Researcher: The site on ribosomal silencing factor RsfS mixes greasy and aromatic side chains with charged ones and exposed backbone. A binder has to cover the former while offering the latter partners in place of water. Our candidate is a 75-residue helical minibinder.

The target sequence is MTATNHALQLAKAAADAAEEKIAERVTAIDVSDQMPLTDVFVIASAPSERQIGAIVDEVEDRLRELGSKPIRREGERDGRWVLIDFGDIIVHIQHEDEREYYALERLWKDCPEIDLTAIESPARPGASSSPDGSDGSDGSDGSGATP

The starting design is DDEEVLEEMKKELRKLLELFKSSDNREELLETYNRLRKYIEEQESLYNDPKDPNAKFIGYMKFFWRKLEEYIERR

Predicted complex (target, then binder):
């Protein structure tokens, strides 16, 4: 049983977003054999509520670019953990200490971990590697364009 | 006490995940849905401080309980 290509693309985008905001221990678990409507859990941690919020915001931005919006969220009250249901994937960002305390990852210990390094990052609007790089109006050339 | 409650809630969540893995039976899904709804309501009445670790874990249970609801509606 395996996650769909679409779910893997969303998971990679969420993981890239988390890593851009310096999340710790970004892990993706293929839960497609255990969960009926969701293929991938993406789990990450951070040492502060502020960083957790930044990760959540970036994840939501990246997935919105791919047409994926949150269905529901839990955990906003104290800012130390957030669960976001995007349908095909679920994203869980939590404080490092609570990740160890609750140990929720152990619920999926029998599910295969996804090798995110084997998945190509989805193209982003305005990326210089895109053939449709016609929208040079946003952040154009922050990166070196020449070899 | 509080850690015992957390471990009990973890066991309930494990039961839910096993049901997801093993069952297409709508009646079994509905039975679990209603049992968990009552369990969650009872725990919420006992643990209403949002900083309480047990109150936070109830949030995890509600999240997956809503996922079960979605699955039942699509069956």
């Amino acid at each position: 049983m395996t996650a769909t290509n679409h779910a893997l693309q969303l998971a990679k985008a969420a993981a890239d977003a988390a890593e851009e905001k310096i999340a710790e221990r970004v892990t993706a678990i293929d839960v497609s054999d255990q969960m009926p409507l969701t293929d991938v859990f993406v789990i990450a941690s951070a040492p502060s509520e502020r960083q957790i919020g930044a990760i959540v915001d970036e994840v939501e931005d990246r997935l919105r670019e791919l047409g994926s919006k949150p269905i529901r969220r839990e955990g906003e009250r104290d800012g130390r953990w957030v669960l976001i249901d995007f349908g095909d994937i679920i994203v869980h960002i939590q404080h490092e200490d609570e990740r160890e305390y609750y140990a929720l990852e152990r619920l999926w210990k029998d599910c295969p971990e996804i090798d995110l390094t084997a998945i190509e990052s989805p193209a982003r609007p305005g990326a210089s590697s895109s053939p449709d790089g016609s929208d040079g109006s946003d952040g154009s050339d922050g990166s070196g364009a020449t070899p | 006490d509080d850690e015992e409650v957390l471990e009990e809630m973890k066991k309930e969540l494990r039961k839910l995940l096993e049901l997801f893995k093993s069952s297409d039976n709508r009646e079994e899904l509905l039975e679990t849905y209603n049992r968990l709804r009552k369990y969650i309501e009872e725990q919420e009445s006992l643990y209403n401080d949002p900083k309480d670790p047990n109150a936070k874990f109830i949030g995890y249970m509600k999240f997956f309980w809503r996922k079960l609801e979605e699955y039942i509606e699509r069956r």

Modeller: All structures and binding outcomes here come from computation, not measurement. Each variant is compared with the template, meaning the best design so far, and every replacement is in the binder.

Researcher: Take F to Q at position 63, in helix 3. The phenylalanine lies against the target's R72, E74, L83, I84, D85 and I90.

Modeller: That is predicted to diminish binding severely, and no reliable bound arrangement emerges. A polar amide is probably a poor substitute for a broad ring covering this strand surface.

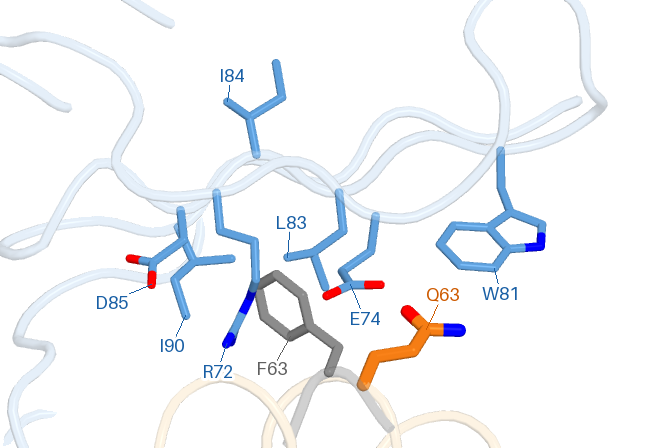
F to Q at position 63 near the target's R72, L83 and I90, with the old side chain gray, the new one orange and target residues blue. Dashes in these pictures mark polar contacts in a single prediction; the discussion ignores those that don't recur across predictions.

Researcher: What about L to T at position 17, in helix 1, with F to Y at position 57, in helix 3? The leucine touches the target's L107 and W108, the phenylalanine its Y102 and L104.

Modeller: The pair underperforms in silico. The binder shifts, with T17 hydrogen-bonding to the target backbone at Q34 and M35, and Y57 to that of Y102. The new bonds apparently fail to repay the lost packing, though neither replacement can be blamed alone.

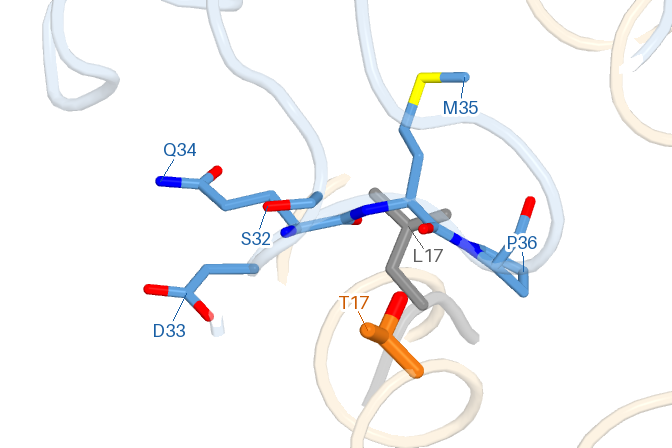
L to T at position 17 near the target's Q34 and M35, with the old binder superimposed on the new pose.

Researcher: Suppose we make L to F at positions 6 and 13, both in helix 1. L6 meets the target's Y101 and Y102, and L13 its L107.

Modeller: Predicted binding is essentially unchanged. F6 keeps the target's Y102 but not Y101, and F13 still meets L107. The larger rings seem to fit without adding any net benefit.

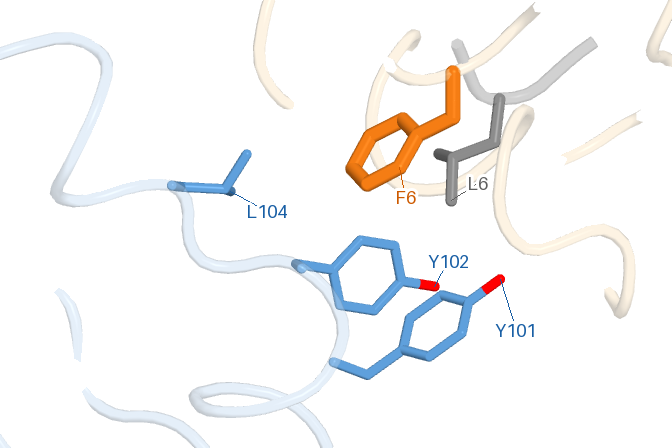
L to F at position 6 beside the target's Y101 and Y102.

Researcher: And L to K at position 17 with F to L at position 57? Again, the originals cover the target's L107 and W108, and its Y102 and L104.

Modeller: This variant is predicted to diminish binding. The binder moves again: K17 bonds to the target backbone at S32 and M35, while L57 retains only L104. Both variants with a polar residue at 17 draw it toward this loop, but both also alter 57, so the cause is uncertain.

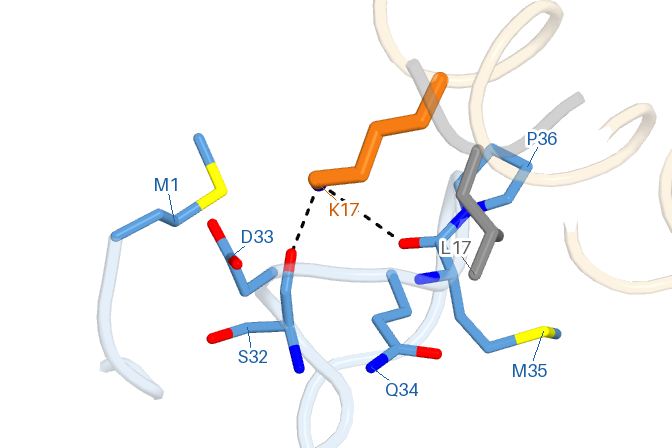
L to K at position 17 near the target's S32 and M35, with the old binder superimposed on the new pose.

Researcher: How does L to I at position 17 fare alone, given the leucine's contacts with the target's L107 and W108?

Modeller: It comes out about level with the template in silico. I17 keeps the target's W108 and trades L107 for Q34. A similarly sized hydrophobic side chain appears to serve equally well.

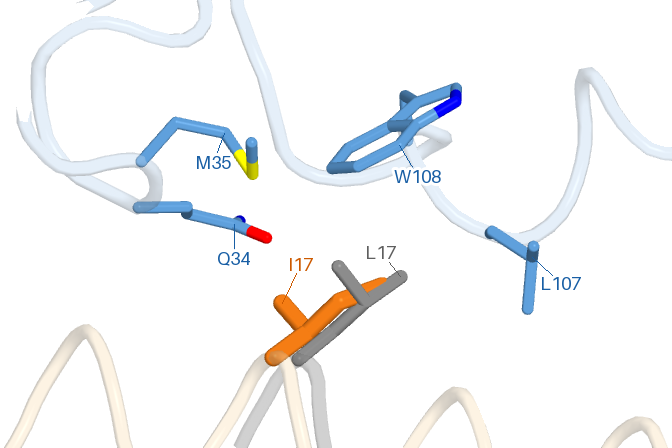
L to I at position 17 among the target's Q34, L107 and W108.

Researcher: Consider K to E at position 67, in helix 3. The lysine hydrogen-bonds to the target's T38 and forms a salt bridge with D85, while lying near the positive R72.

Modeller: The reversal underperforms in silico. E67 keeps the bond to the target's T38 and adds one to the L37 backbone, but now puts a negative charge beside D85. Turning that attraction into repulsion is the likely cost.

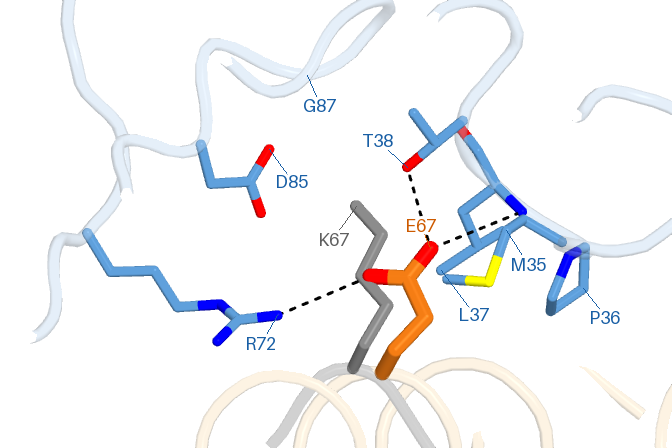
K to E at position 67 near the target's L37, T38 and D85.

Researcher: What happens with F to D at both positions 20 and 63? F20, in helix 1, rests on the target's M35 and P36, and F63 on the strand surface around L83 and I90.

Modeller: Predicted binding drops sharply, leaving no trustworthy model of the complex. Burying carboxylates is costly, and D63 could also be repelled by the target's E74 and D85. Since a polar replacement at 63 is already so damaging alone, we learn little about 20.

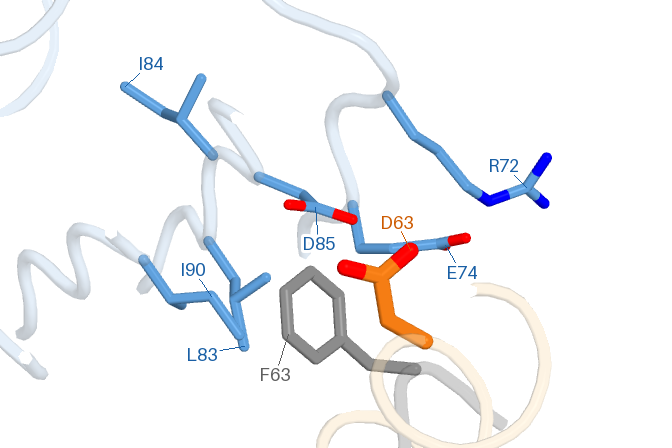
F to D at position 63 near the target's E74, L83, D85 and I90.

Researcher: Then R to K at position 74, where the arginine in helix 3 leans on the target's L37?

Modeller: The computed outcome stays about the same. K74 also leans on the target's L37, suggesting that the hydrocarbon stretch of either side chain is enough.

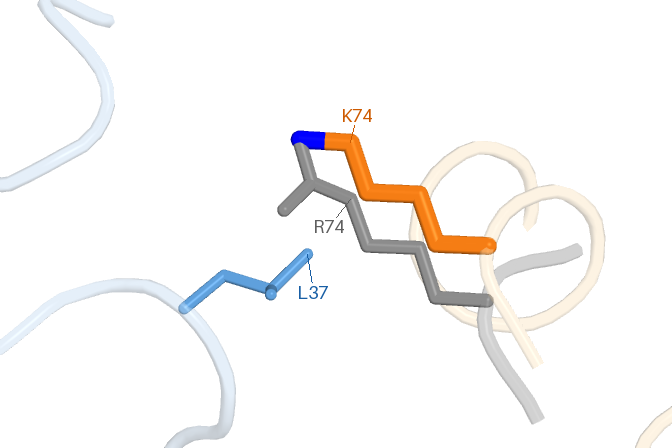
R to K at position 74 beside the target's L37.

Researcher: Take K to W at position 56, in helix 3. The lysine forms salt bridges with the target's D78 and E98, touches W81 and sits near the positive R80.

Modeller: Tryptophan is predicted to diminish binding. It contacts the target's W81, H92, E98, Y102 and L104 and hydrogen-bonds to Y102, but the salt bridges are gone. Charge pairing seems to be worth more here than wider contact.

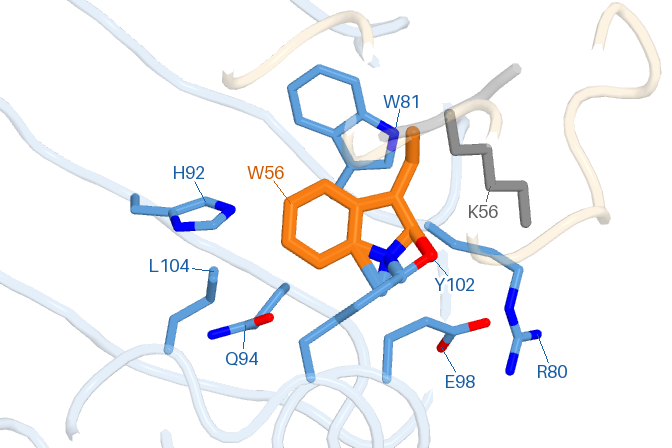
K to W at position 56 among the target's W81, H92, E98 and Y102.

Researcher: What of G to R at position 59, also in helix 3? The glycine only grazes the target's E74 and W81.

Modeller: This one outperforms the template in silico and takes its place. R59 forms a salt bridge with the target's E74, a plausible source of the gain, and arginine also suits a helix better than glycine. Contacts along helix 1 adjust too.

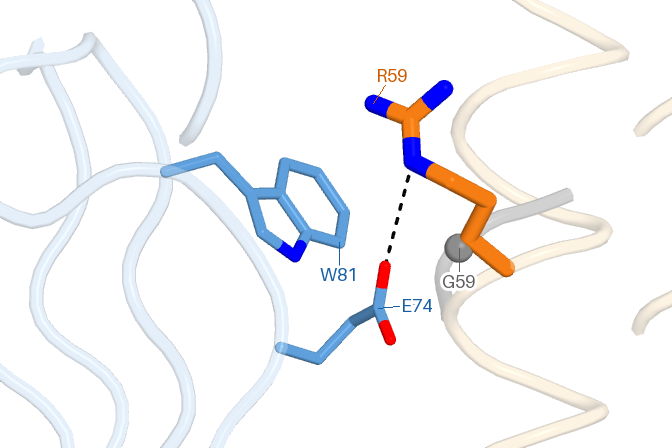
G to R at position 59 near the target's E74 and W81.

Researcher: With R59 in place, consider R to E at position 14, in helix 1. The arginine hydrogen-bonds to the target's Q34 and L107 backbone, and pairs with D110.

Modeller: The replacement is predicted to diminish binding. E14 merely touches the target's L107. Glutamate can neither donate those hydrogen bonds nor pair with an aspartate, which probably explains the loss.

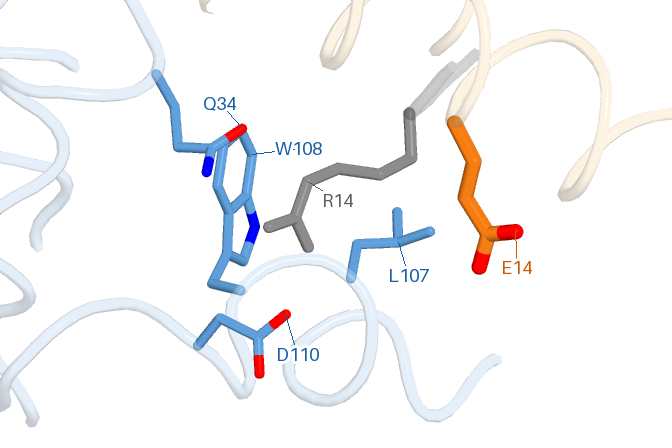
R to E at position 14 near the target's Q34, L107 and D110.

Researcher: And F to L at position 57 by itself? In this template the ring sits on the target's L104.

Modeller: It underperforms in silico. L57 still reaches the target's L104, while binder residues L17 and K21 lose some contacts. The smaller side chain may seat the binder less well, and it could account for part of the earlier loss alongside K17.

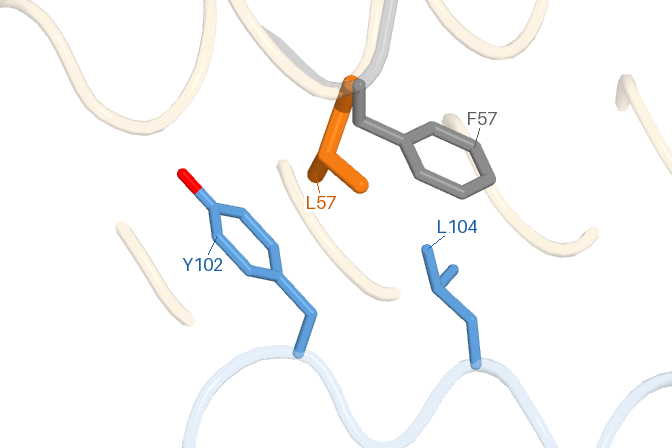
F to L at position 57 beside the target's Y102 and L104.

Researcher: What about R to N at position 75? This is the binder's terminal residue, with no lasting contact to the target.

Modeller: The variant is predicted to boost binding and becomes the template. N75 makes no lasting contact either, so the contacts do not explain the gain.

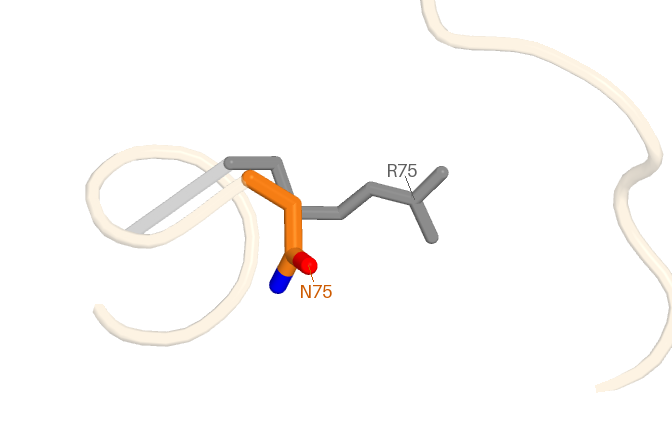
R to N at position 75, with no target residue close enough to show.

Researcher: Carrying R59 and N75, take K to S at position 10 with L to M at position 17, both in helix 1. K10 bonds to the target's Y102 backbone and touches L107, while L17 now meets M35 and W108.

Modeller: Together they underperform in silico by a wide margin. S10 scarcely reaches the target's L107, M17 keeps only M35, and the binder's R14 loses its hydrogen bonds. Helix 1 seems to loosen at several points, but the two effects cannot be separated.

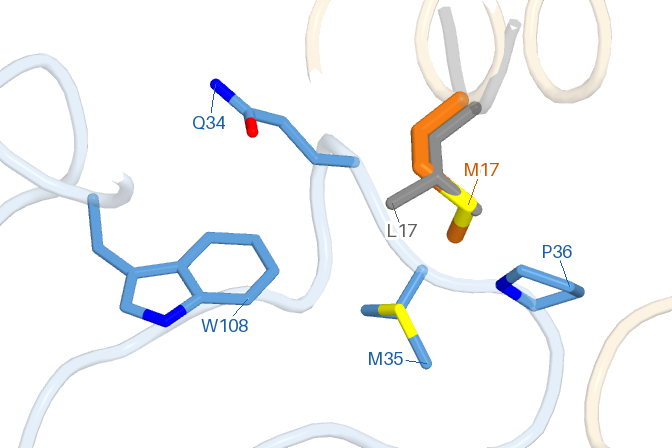
L to M at position 17 near the target's M35 and W108.

Researcher: How about K to G at position 21, in helix 1? The lysine touches the target's M1 and D33 and bonds to its backbone at S32 and M35.

Modeller: Glycine is predicted to diminish binding greatly. G21 has no persistent contact with the target. The lysine probably fastens this end of the helix to the target's loop, and glycine may also weaken the helix itself.

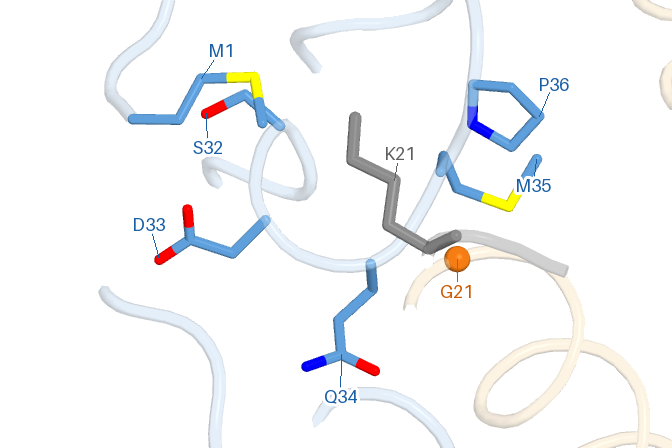
K to G at position 21 near the target's S32, D33 and M35.

Researcher: Consider Y to K at position 60 with F to M at position 63. Y60, in helix 3, lies on the target's W81, L83, H92 and L104 and hydrogen-bonds to W108. F63 covers the strands from R72 to I90.

Modeller: In silico, this variant underperforms heavily. K60 finds a hydrogen bond to the target's Q94 but loses L104 and W108, and M63 no longer reaches I90. Flexible chains likely fill this surface less well than rings, though each replacement's share is unknown.

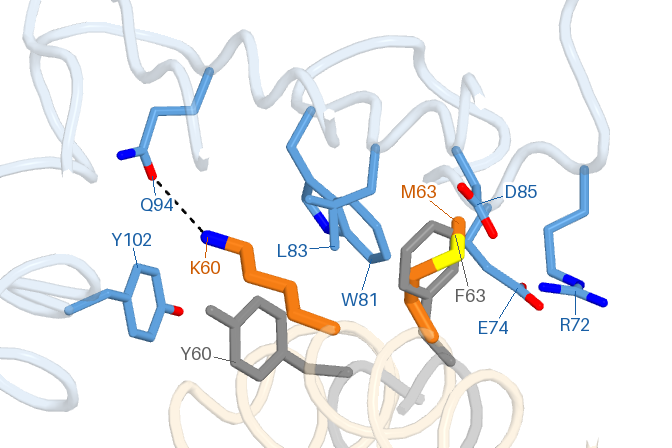
Y to K at position 60 and F to M at position 63 near the target's W81, L83, D85 and Q94.

Researcher: What of K to L at position 62 with F to L at position 64, both in helix 3? K62 has no regular partner on the target, and F64 nestles against its M35, F41 and W108.

Modeller: The combination is predicted to boost binding, and both replacements enter the template. L64 keeps the same partners, and L62 stays clear of the target. Leucine might fit the pocket better or steady the helix, but the contacts offer no clear explanation and neither replacement can take the credit alone.

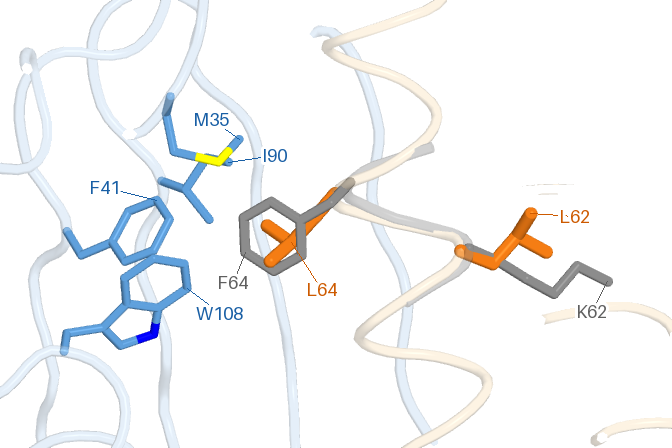
K to L at position 62 and F to L at position 64, with the target's M35, F41, I90 and W108.

Researcher: On that template, take L to F at position 6 with E to D at position 18, both in helix 1. L6 rests on the target's Y101 and Y102, and E18 just brushes Q34.

Modeller: A large fall in binding is predicted. Both positions keep their contacts, and the binder's K21 loses the target's M35, which hardly explains so much. Aspartate's poor helix propensity may matter, but F6 was tolerated only with a different partner and template, so it cannot be cleared.

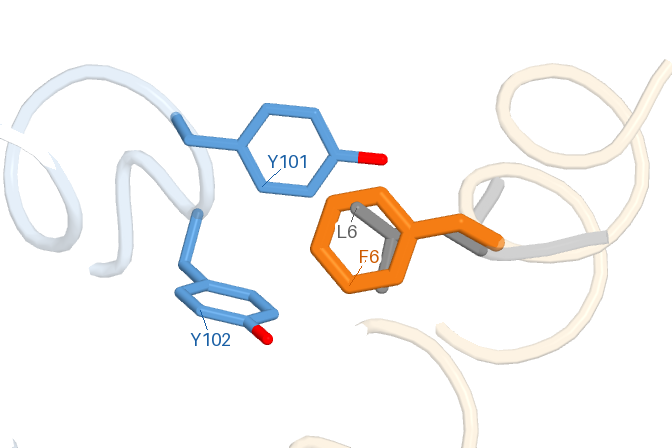
L to F at position 6 against the target's Y101 and Y102.

Researcher: Which design is best overall?

Modeller: The one carrying R59, L62, L64 and N75. It far outperforms the starting design in silico, with a confidently modelled interface.

Its sequence is DDEEVLEEMKKELRKLLELFKSSDNREELLETYNRLRKYIEEQESLYNDPKDPNAKFIRYMLFLWRKLEEYIERN

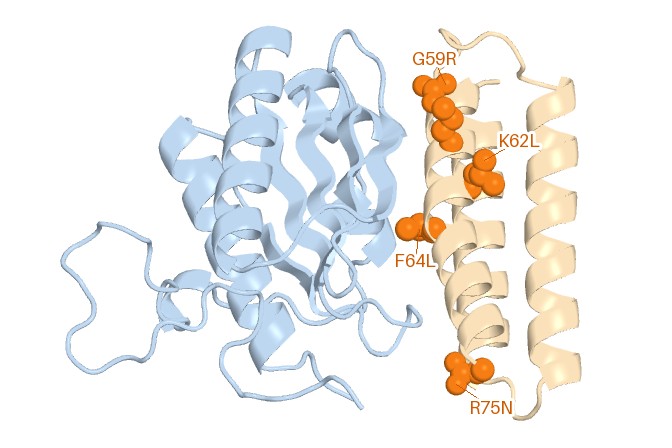
The final complex, with the target pale blue, the binder pale orange and side chains that differ from the start as orange spheres.

Researcher: So what does this target want from a binder?

Modeller: The predictions favor a hydrophobic core on helix 3: aromatic rings at 60 and 63 over the target's strands, phenylalanine at 57 by its Y102 and L104, and a nonpolar residue such as leucine at 64 against its M35, F41 and W108. Around that core they favor positive side chains at 56, 59 and 67, facing the target's E98, E74 and D85.

On helix 1, they favor leucine or isoleucine at 17 near the target's W108, and long hydrogen-bond donors at 14 and 21, and perhaps 10, that reach its backbone. They disfavor polar residues at 63, acidic ones at 14 or 67, glycine at 21, and giving up the salt bridges at 56 for aromatic bulk.